Editing a minibinder against a PRD domain-containing protein from Atopobiaceae

Target sequence: MERDELDERIEVLRSCGFVDDAQARELEGMAEALVRECGVSRESEVLATLVTHVAAALRRVREGEPITPLAPETLQDVRESPVYEEALRIQRELLDIISTELPDAEKDFVLVHVGGLLLSQANE

Starting binder sequence: MDALKKLFQFKYYIYKKIQKIIRKYAKKSKNAKEIFKKIDKITNRMFYSIFDFYNNNGFPDDDDSIEKLFKPFEKEFDKVAEFFEN

A model of the two together, with the target as the first chain:
Amino acid sequence: MERDELDERIEVLRSCGFVDDAQARELEGMAEALVRECGVSRESEVLATLVTHVAAALRRVREGEPITPLAPETLQDVRESPVYEEALRIQRELLDIISTELPDAEKDFVLVHVGGLLLSQANE
Amino acid sequence: MDALKKLFQFKYYIYKKIQKIIRKYAKKSKNAKEIFKKIDKITNRMFYSIFDFYNNNGFPDDDDSIEKLFKPFEKEFDKVAEFFEN
């Protein structure tokens, strides 16, 4: 039986060297946590995008490629979102799964992606 | 037309396009790492552009503003597909 599409995505990320073996296991744990905490389908394009984004953040940190921080105005809008407290709790859970310490700019983008996932569930 | 509904439809459409490109071109290809890097770069620039637009203009509420916001990124994703097709 072939693995589901998200498992295949993580395996491709590992096998092409975008992430290492340990990071691939962390991404799998992250996906499971998001399904559990948000009730999102494993087939969700939003979930796949979030997992792929975190993989990219891990690569950027490993290769010393910083991203531009979000503007203060944008961070304020995120704090005012109806999903902010839930998104923050889930973001912290995901960061505990990842052994790499992400810079604040990357943590903020993870928060935005989690918020987007939660909003996509509310708008269905 | 409901601008909020159109914005969600474009966002969902773009995510589907991204997954199709990855599914087609990023399997066992030696180019898979480069595809993921290109997709990441375009996606981040799209988010910065959306946030910048929102900060300066509020939520887009007309077809022209929504199209102007997303269409350039759709074209960039299409160029990634064209590059790896050959």

All structures and outcomes here are computed predictions, untested by experiment.

1. What does Q19->I + D40->Y do to the starting binder, our first baseline? Q19, on helix 1, hydrogen-bonds to target R9 and T49, while D40, on helix 2, forms a salt bridge with target R60. Predicted affinity decreases sharply. The mutant cannot be placed reliably on the target; losing those polar links may be why, but neither edit can be singled out.

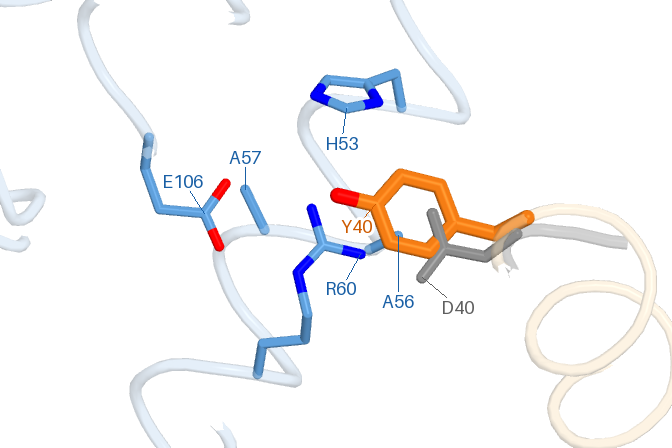
D40->Y near target A56 and R60, overlaid on the baseline pose, with the old side chain gray, the new one orange and target residues blue. In every panel, a dashed line is a polar contact in that particular model; only those that persist from model to model count as bonds in the text.

2. How does F36->V fare, where the binder's ring contacts target R9, V12, L13, C16, F18 and T52? The mutant underperforms the baseline in silico. Valine reaches only L13 and F18, probably leaving this largely hydrophobic patch underfilled.

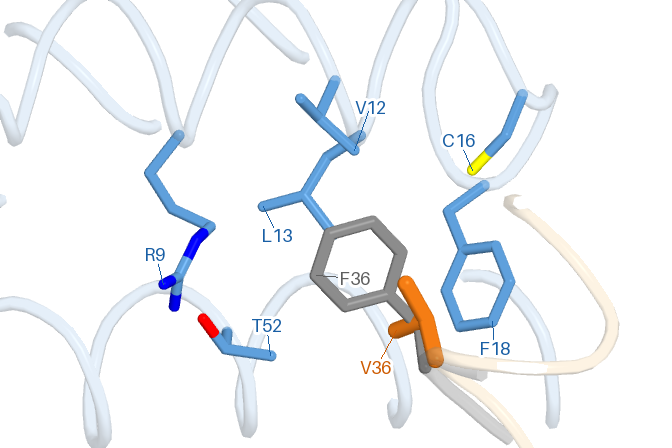
F36->V among target V12, L13, C16 and F18.

3. What follows from A26->R, at a binder loop residue that grazes target V12? Binding is predicted to be weaker. Arginine forms a salt bridge with target E8, but the hydrogen bonds from binder Q19 to target T49 and binder N55 to target T74 disappear, perhaps outweighing it.

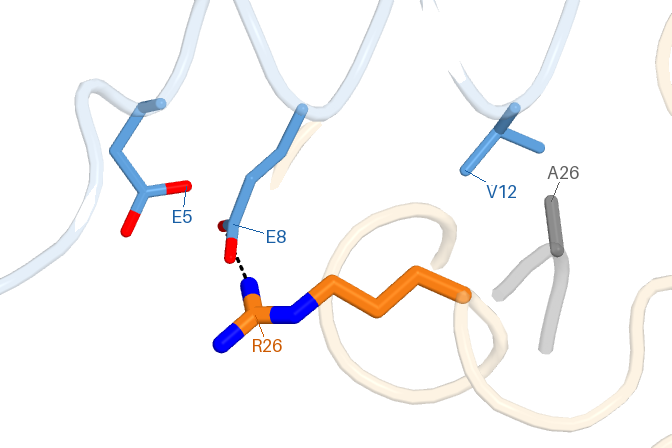
A26->R beside target E5, E8 and V12.

4. What about K27->V + N55->Q? Binder K27 brushes target V12 from the loop, and N55 hydrogen-bonds to target T74. The pair is predicted to be harmful. Valine settles against V12, but glutamine only skims target D77. Losing the T74 bond may contribute, as may lost contact between binder F36 and target T52.

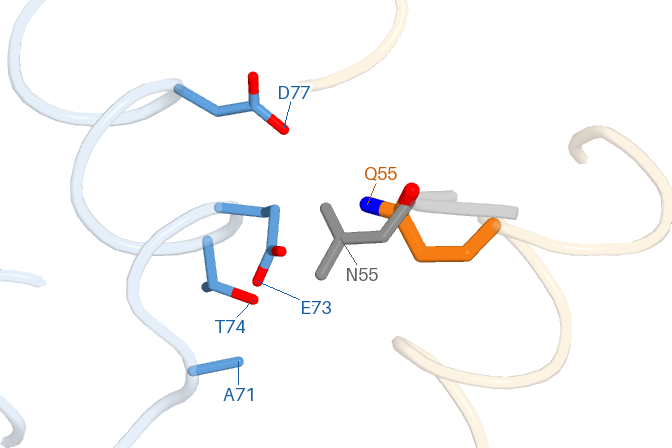
N55->Q near target E73, T74 and D77.

5. How does Q19->F + F36->L + N55->H compare? Binder Q19 bonds to target R9 and T49, F36 covers the patch around target L13, and N55 bonds to target T74. This mutant outperforms the baseline in silico and replaces it. F19 now lies against target R9, V12, L13 and T52, L36 keeps target F18, and H55 meets target E73. Binder K11 also gains a hydrogen bond to target H53. The new ring seems to take over much of the old ring's role from the other helix, though no single edit can be credited.

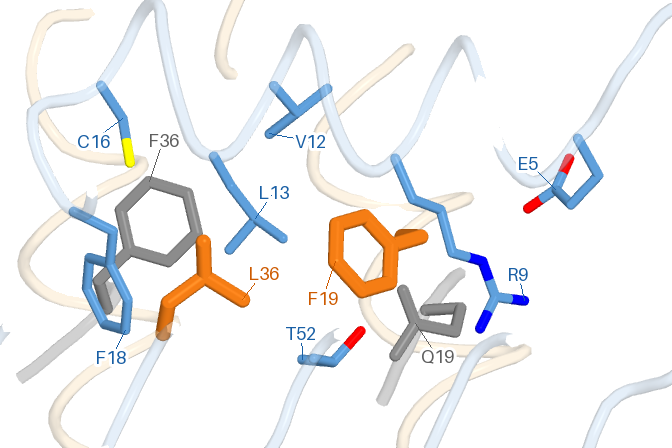
Q19->F + F36->L near target R9, V12, L13, F18 and T52, with the old binder overlaid on the new pose.

6. What happens with K16->Y + K41->H? Binder K16 rests on target E45, and K41 just reaches target E65. The mutant scores below the baseline. Histidine hydrogen-bonds to E65, but tyrosine only grazes target R9 and E45. Removing positive charge beside these glutamates may be the cost.

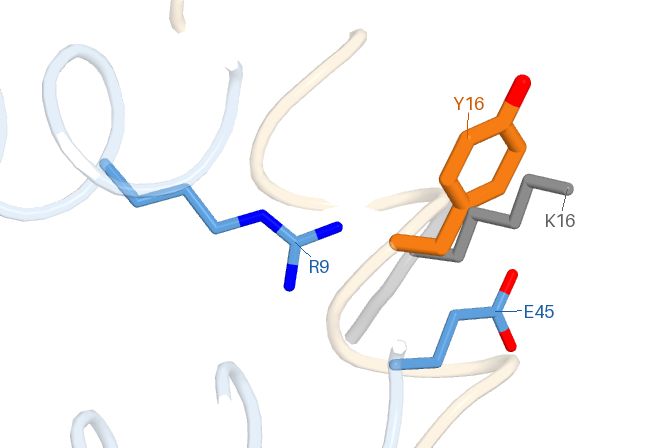
K16->Y beside target R9 and E45.

7. Where does F19->V + K37->R lead? Binder F19 covers target R9, V12, L13 and T52, while K37 contacts target F18 and R59. The mutant is predicted to bind far more weakly. Arginine adds a salt bridge to target E63, but valine touches only target R9 and E45, and binder K11 loses its bond to target H53. With position 36 already leucine, the hydrophobic patch is probably left poorly covered.

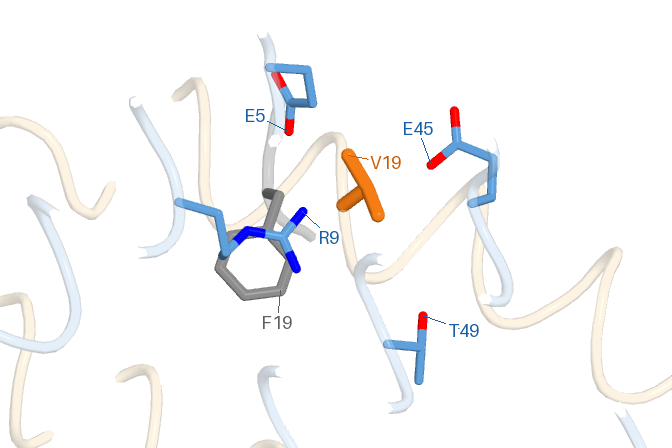
F19->V near target R9 and E45, with the old binder overlaid on the new pose.

8. What is the effect of K11->V + Y48->Q? Binder K11 hydrogen-bonds to target H53 and H113; Y48 bonds to the backbone of target T68 and lies against T68, L70 and F109. Predicted affinity decreases. Valine loses both histidine bonds, while glutamine keeps the backbone bond and L70 but gives up F109. Either loss could matter.

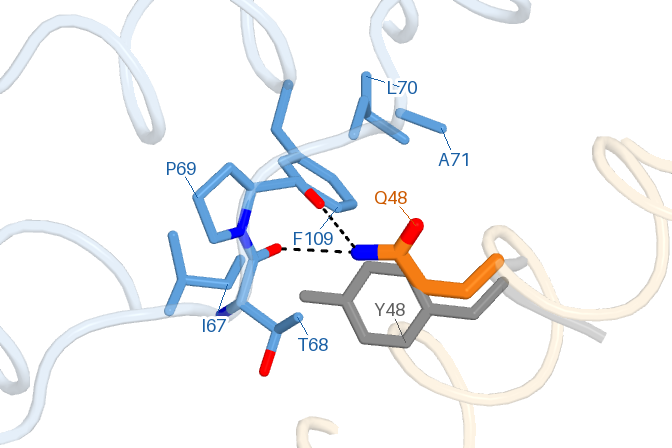
Y48->Q among target T68, L70 and F109.

9. What does H55->R do, where the binder's histidine leans on target E73? It underperforms in silico. Arginine keeps E73 and adds a hydrogen bond to target T74, while binder F51 loses target V112. These contacts offer no clear explanation.

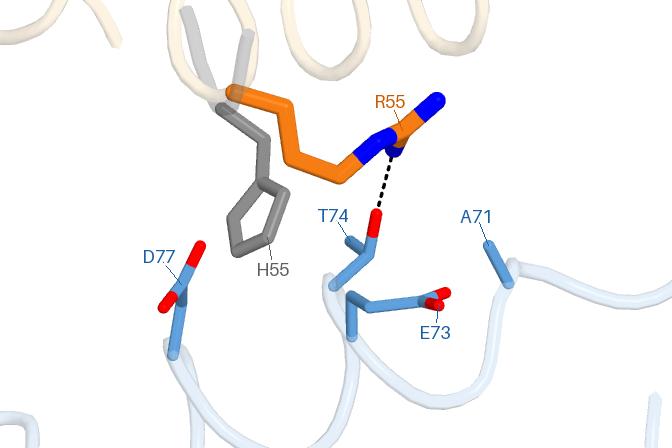
H55->R beside target E73, T74 and D77.

10. How does Y15->I + H55->Y turn out? Binder Y15 contacts target T52, and H55 contacts target E73. The mutant scores far below the baseline. Y55 retains E73, whereas I15 only brushes target E45 and T49. The shorter, branched side chain may leave a gap at T52, although the position 55 edit could share the blame.

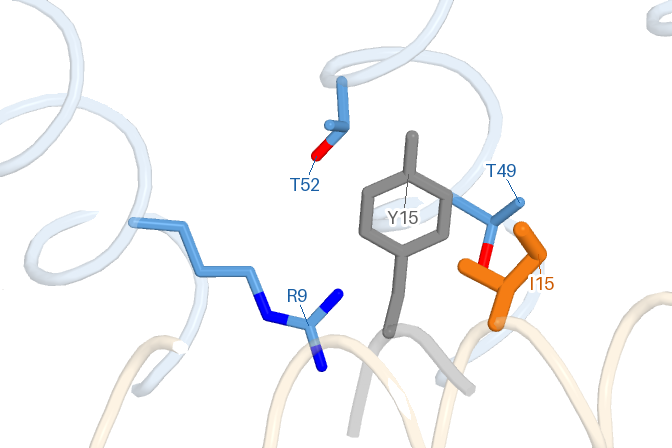
Y15->I near target R9, T49 and T52.

11. What comes of K11->V + Y12->A + Y15->D? On binder helix 1, K11 bonds to target H53 and H113, Y12 covers target E45, V46 and T49, and Y15 meets target T52. Together the edits are predicted to be harmful. Aspartate gains a salt bridge to target R9 and a hydrogen bond to T49, and alanine keeps E45 and V46. That apparently fails to offset losing the histidine bonds and the contacts of binder Y15 and F19 with T52.

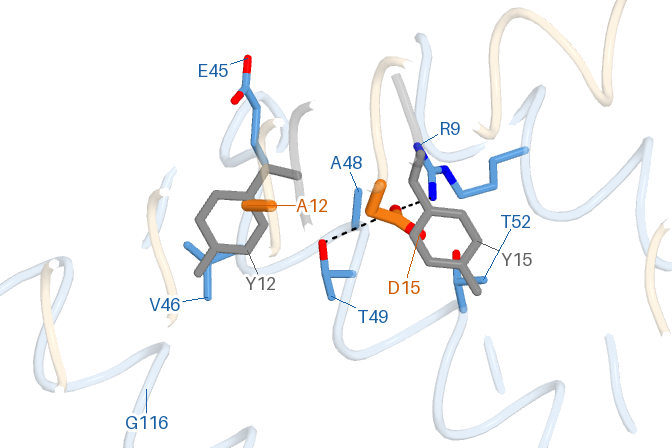
Y12->A + Y15->D near target R9, E45, V46, T49 and T52.

12. What about K11->E + D40->S + F51->M? Binder K11 bonds to target H53 and H113, D40 pairs with target R60, and F51 touches target T74 and V112. Weaker binding is predicted. The binder shifts: glutamate keeps a bond to H53 alone, serine loses the salt bridge, and methionine lies on target T68 and L70. So much rearrangement obscures the cause.

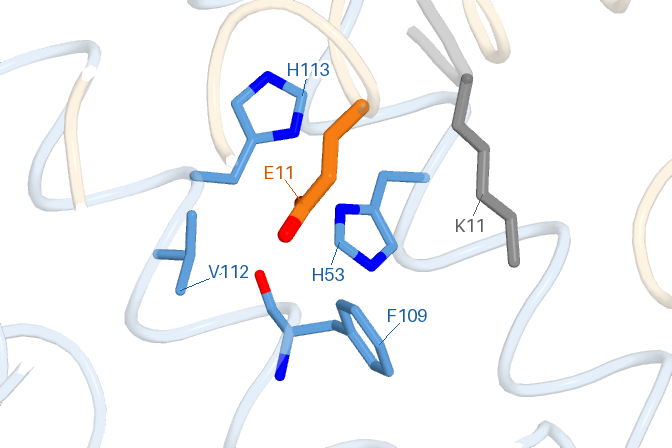
K11->E near target H53, F109, V112 and H113, with the old binder overlaid on the new pose.

13. How does K5->E + Y12->A fare? Binder K5 has no consistent target contact, and Y12 covers target E45, V46 and T49. Predicted affinity increases, and this becomes the baseline. Glutamate hydrogen-bonds to target N123, alanine keeps E45, and binder H55 gains a bond to target D77. The added bonds may explain the gain, and the ring at position 12 appears dispensable.

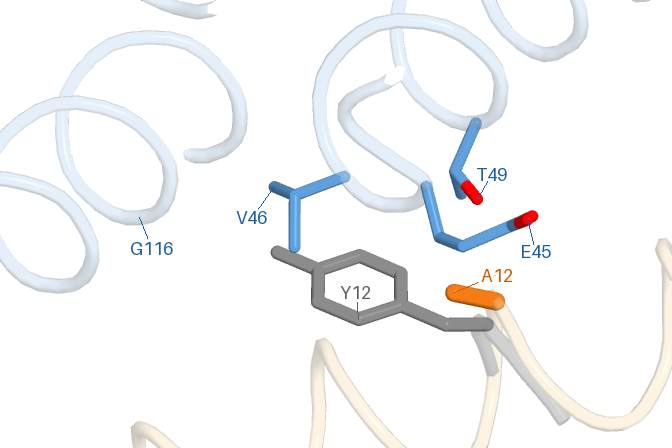
Y12->A beside target E45, V46 and T49.

14. What happens with L4->I, where the binder's leucine grazes target L119? The edit is predicted to be harmless, scoring about level with the baseline, and is not kept. Isoleucine makes no lasting contact, but there was probably little to lose.

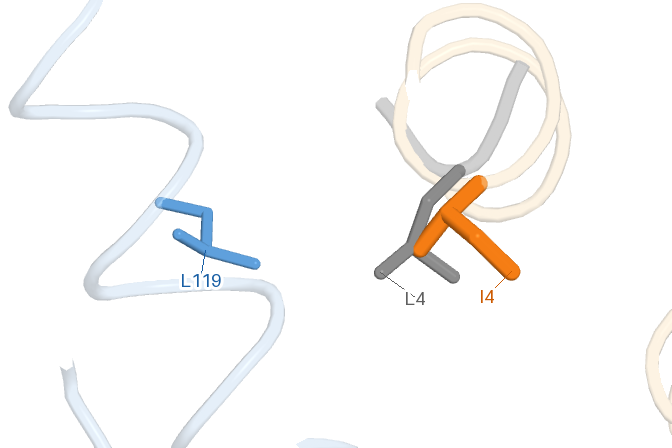
L4->I near target L119.

15. What follows from F8->Y + F47->S? Binder F8 contacts target V112, H113 and G116, and F47 contacts target F109, V112 and H113. The mutant underperforms in silico. Tyrosine adds a hydrogen bond to the H113 backbone, but serine retains only F109, and binder K11 loses its bond to target H53. Reduced packing at position 47 is a plausible cause, though the tyrosine may contribute.

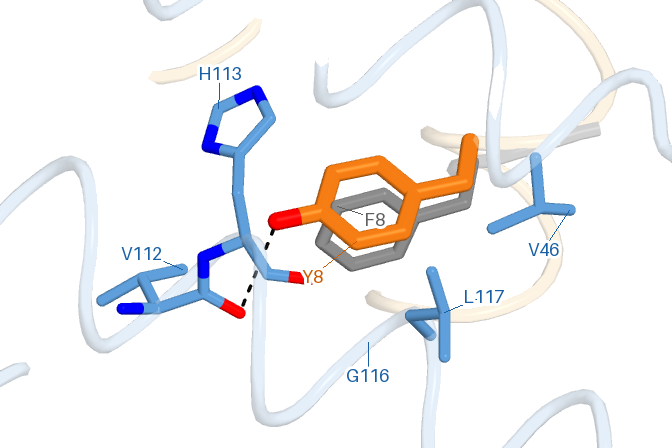
F8->Y among target V46, V112, H113 and G116.

16. What does F8->L do, replacing the binder ring that rests on target V112, H113 and G116? The mutant is predicted to bind more tightly and becomes the baseline. Leucine fits among target V46, H113, G116 and L117, while binder L4 gains target V112 and binder E5 gains target L119 and S120. The smaller side chain may let the start of helix 1 sit more snugly.

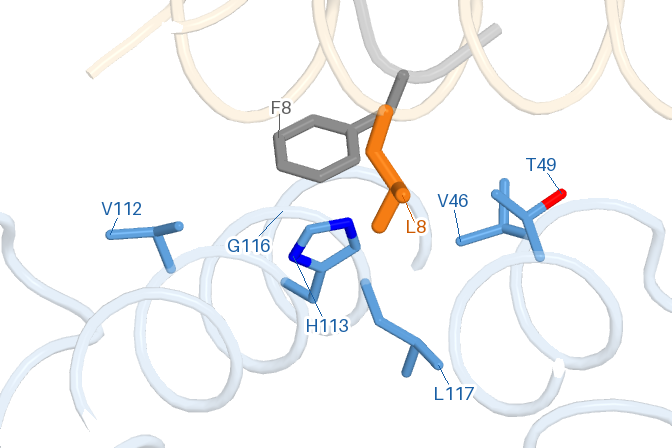
F8->L among target V46, H113, G116 and L117.

The best design carries K5->E + F8->L + Y12->A + Q19->F + F36->L + N55->H and far outperforms the starting binder in silico.

Final sequence: MDALEKLLQFKAYIYKKIFKIIRKYAKKSKNAKEILKKIDKITNRMFYSIFDFYHNNGFPDDDDSIEKLFKPFEKEFDKVAEFFEN

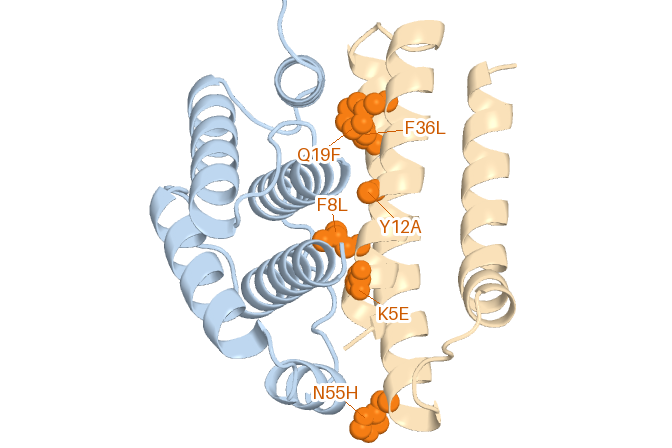
The final complex, with the target pale blue, the binder pale orange and side chains that differ from the start as orange spheres.

On binder helix 1, the predictions favor leucine at 8 against target V46 and L117, lysine at 11 for target H53 and H113, and aromatic rings at 15 and 19 around target T52, the latter also covering R9 and V12. Glutamate at 5, reaching target N123, is favored together with alanine at 12.

On helix 2, they favor leucine at 36 against target F18 when 19 is phenylalanine, aspartate at 40 for target R60, and histidine at 55 near target E73 and D77. Aromatics at 47, 48 and 51 cover target L70, F109 and V112. Many of these preferences rest on combined edits.

The predictions argue against shrinking the side chains over the target's V12 patch without replacement cover, removing binder K11 or D40, or placing arginine at 26 or 55. An extra salt bridge or hydrogen bond often fails to raise predicted affinity when existing contacts are lost along the way.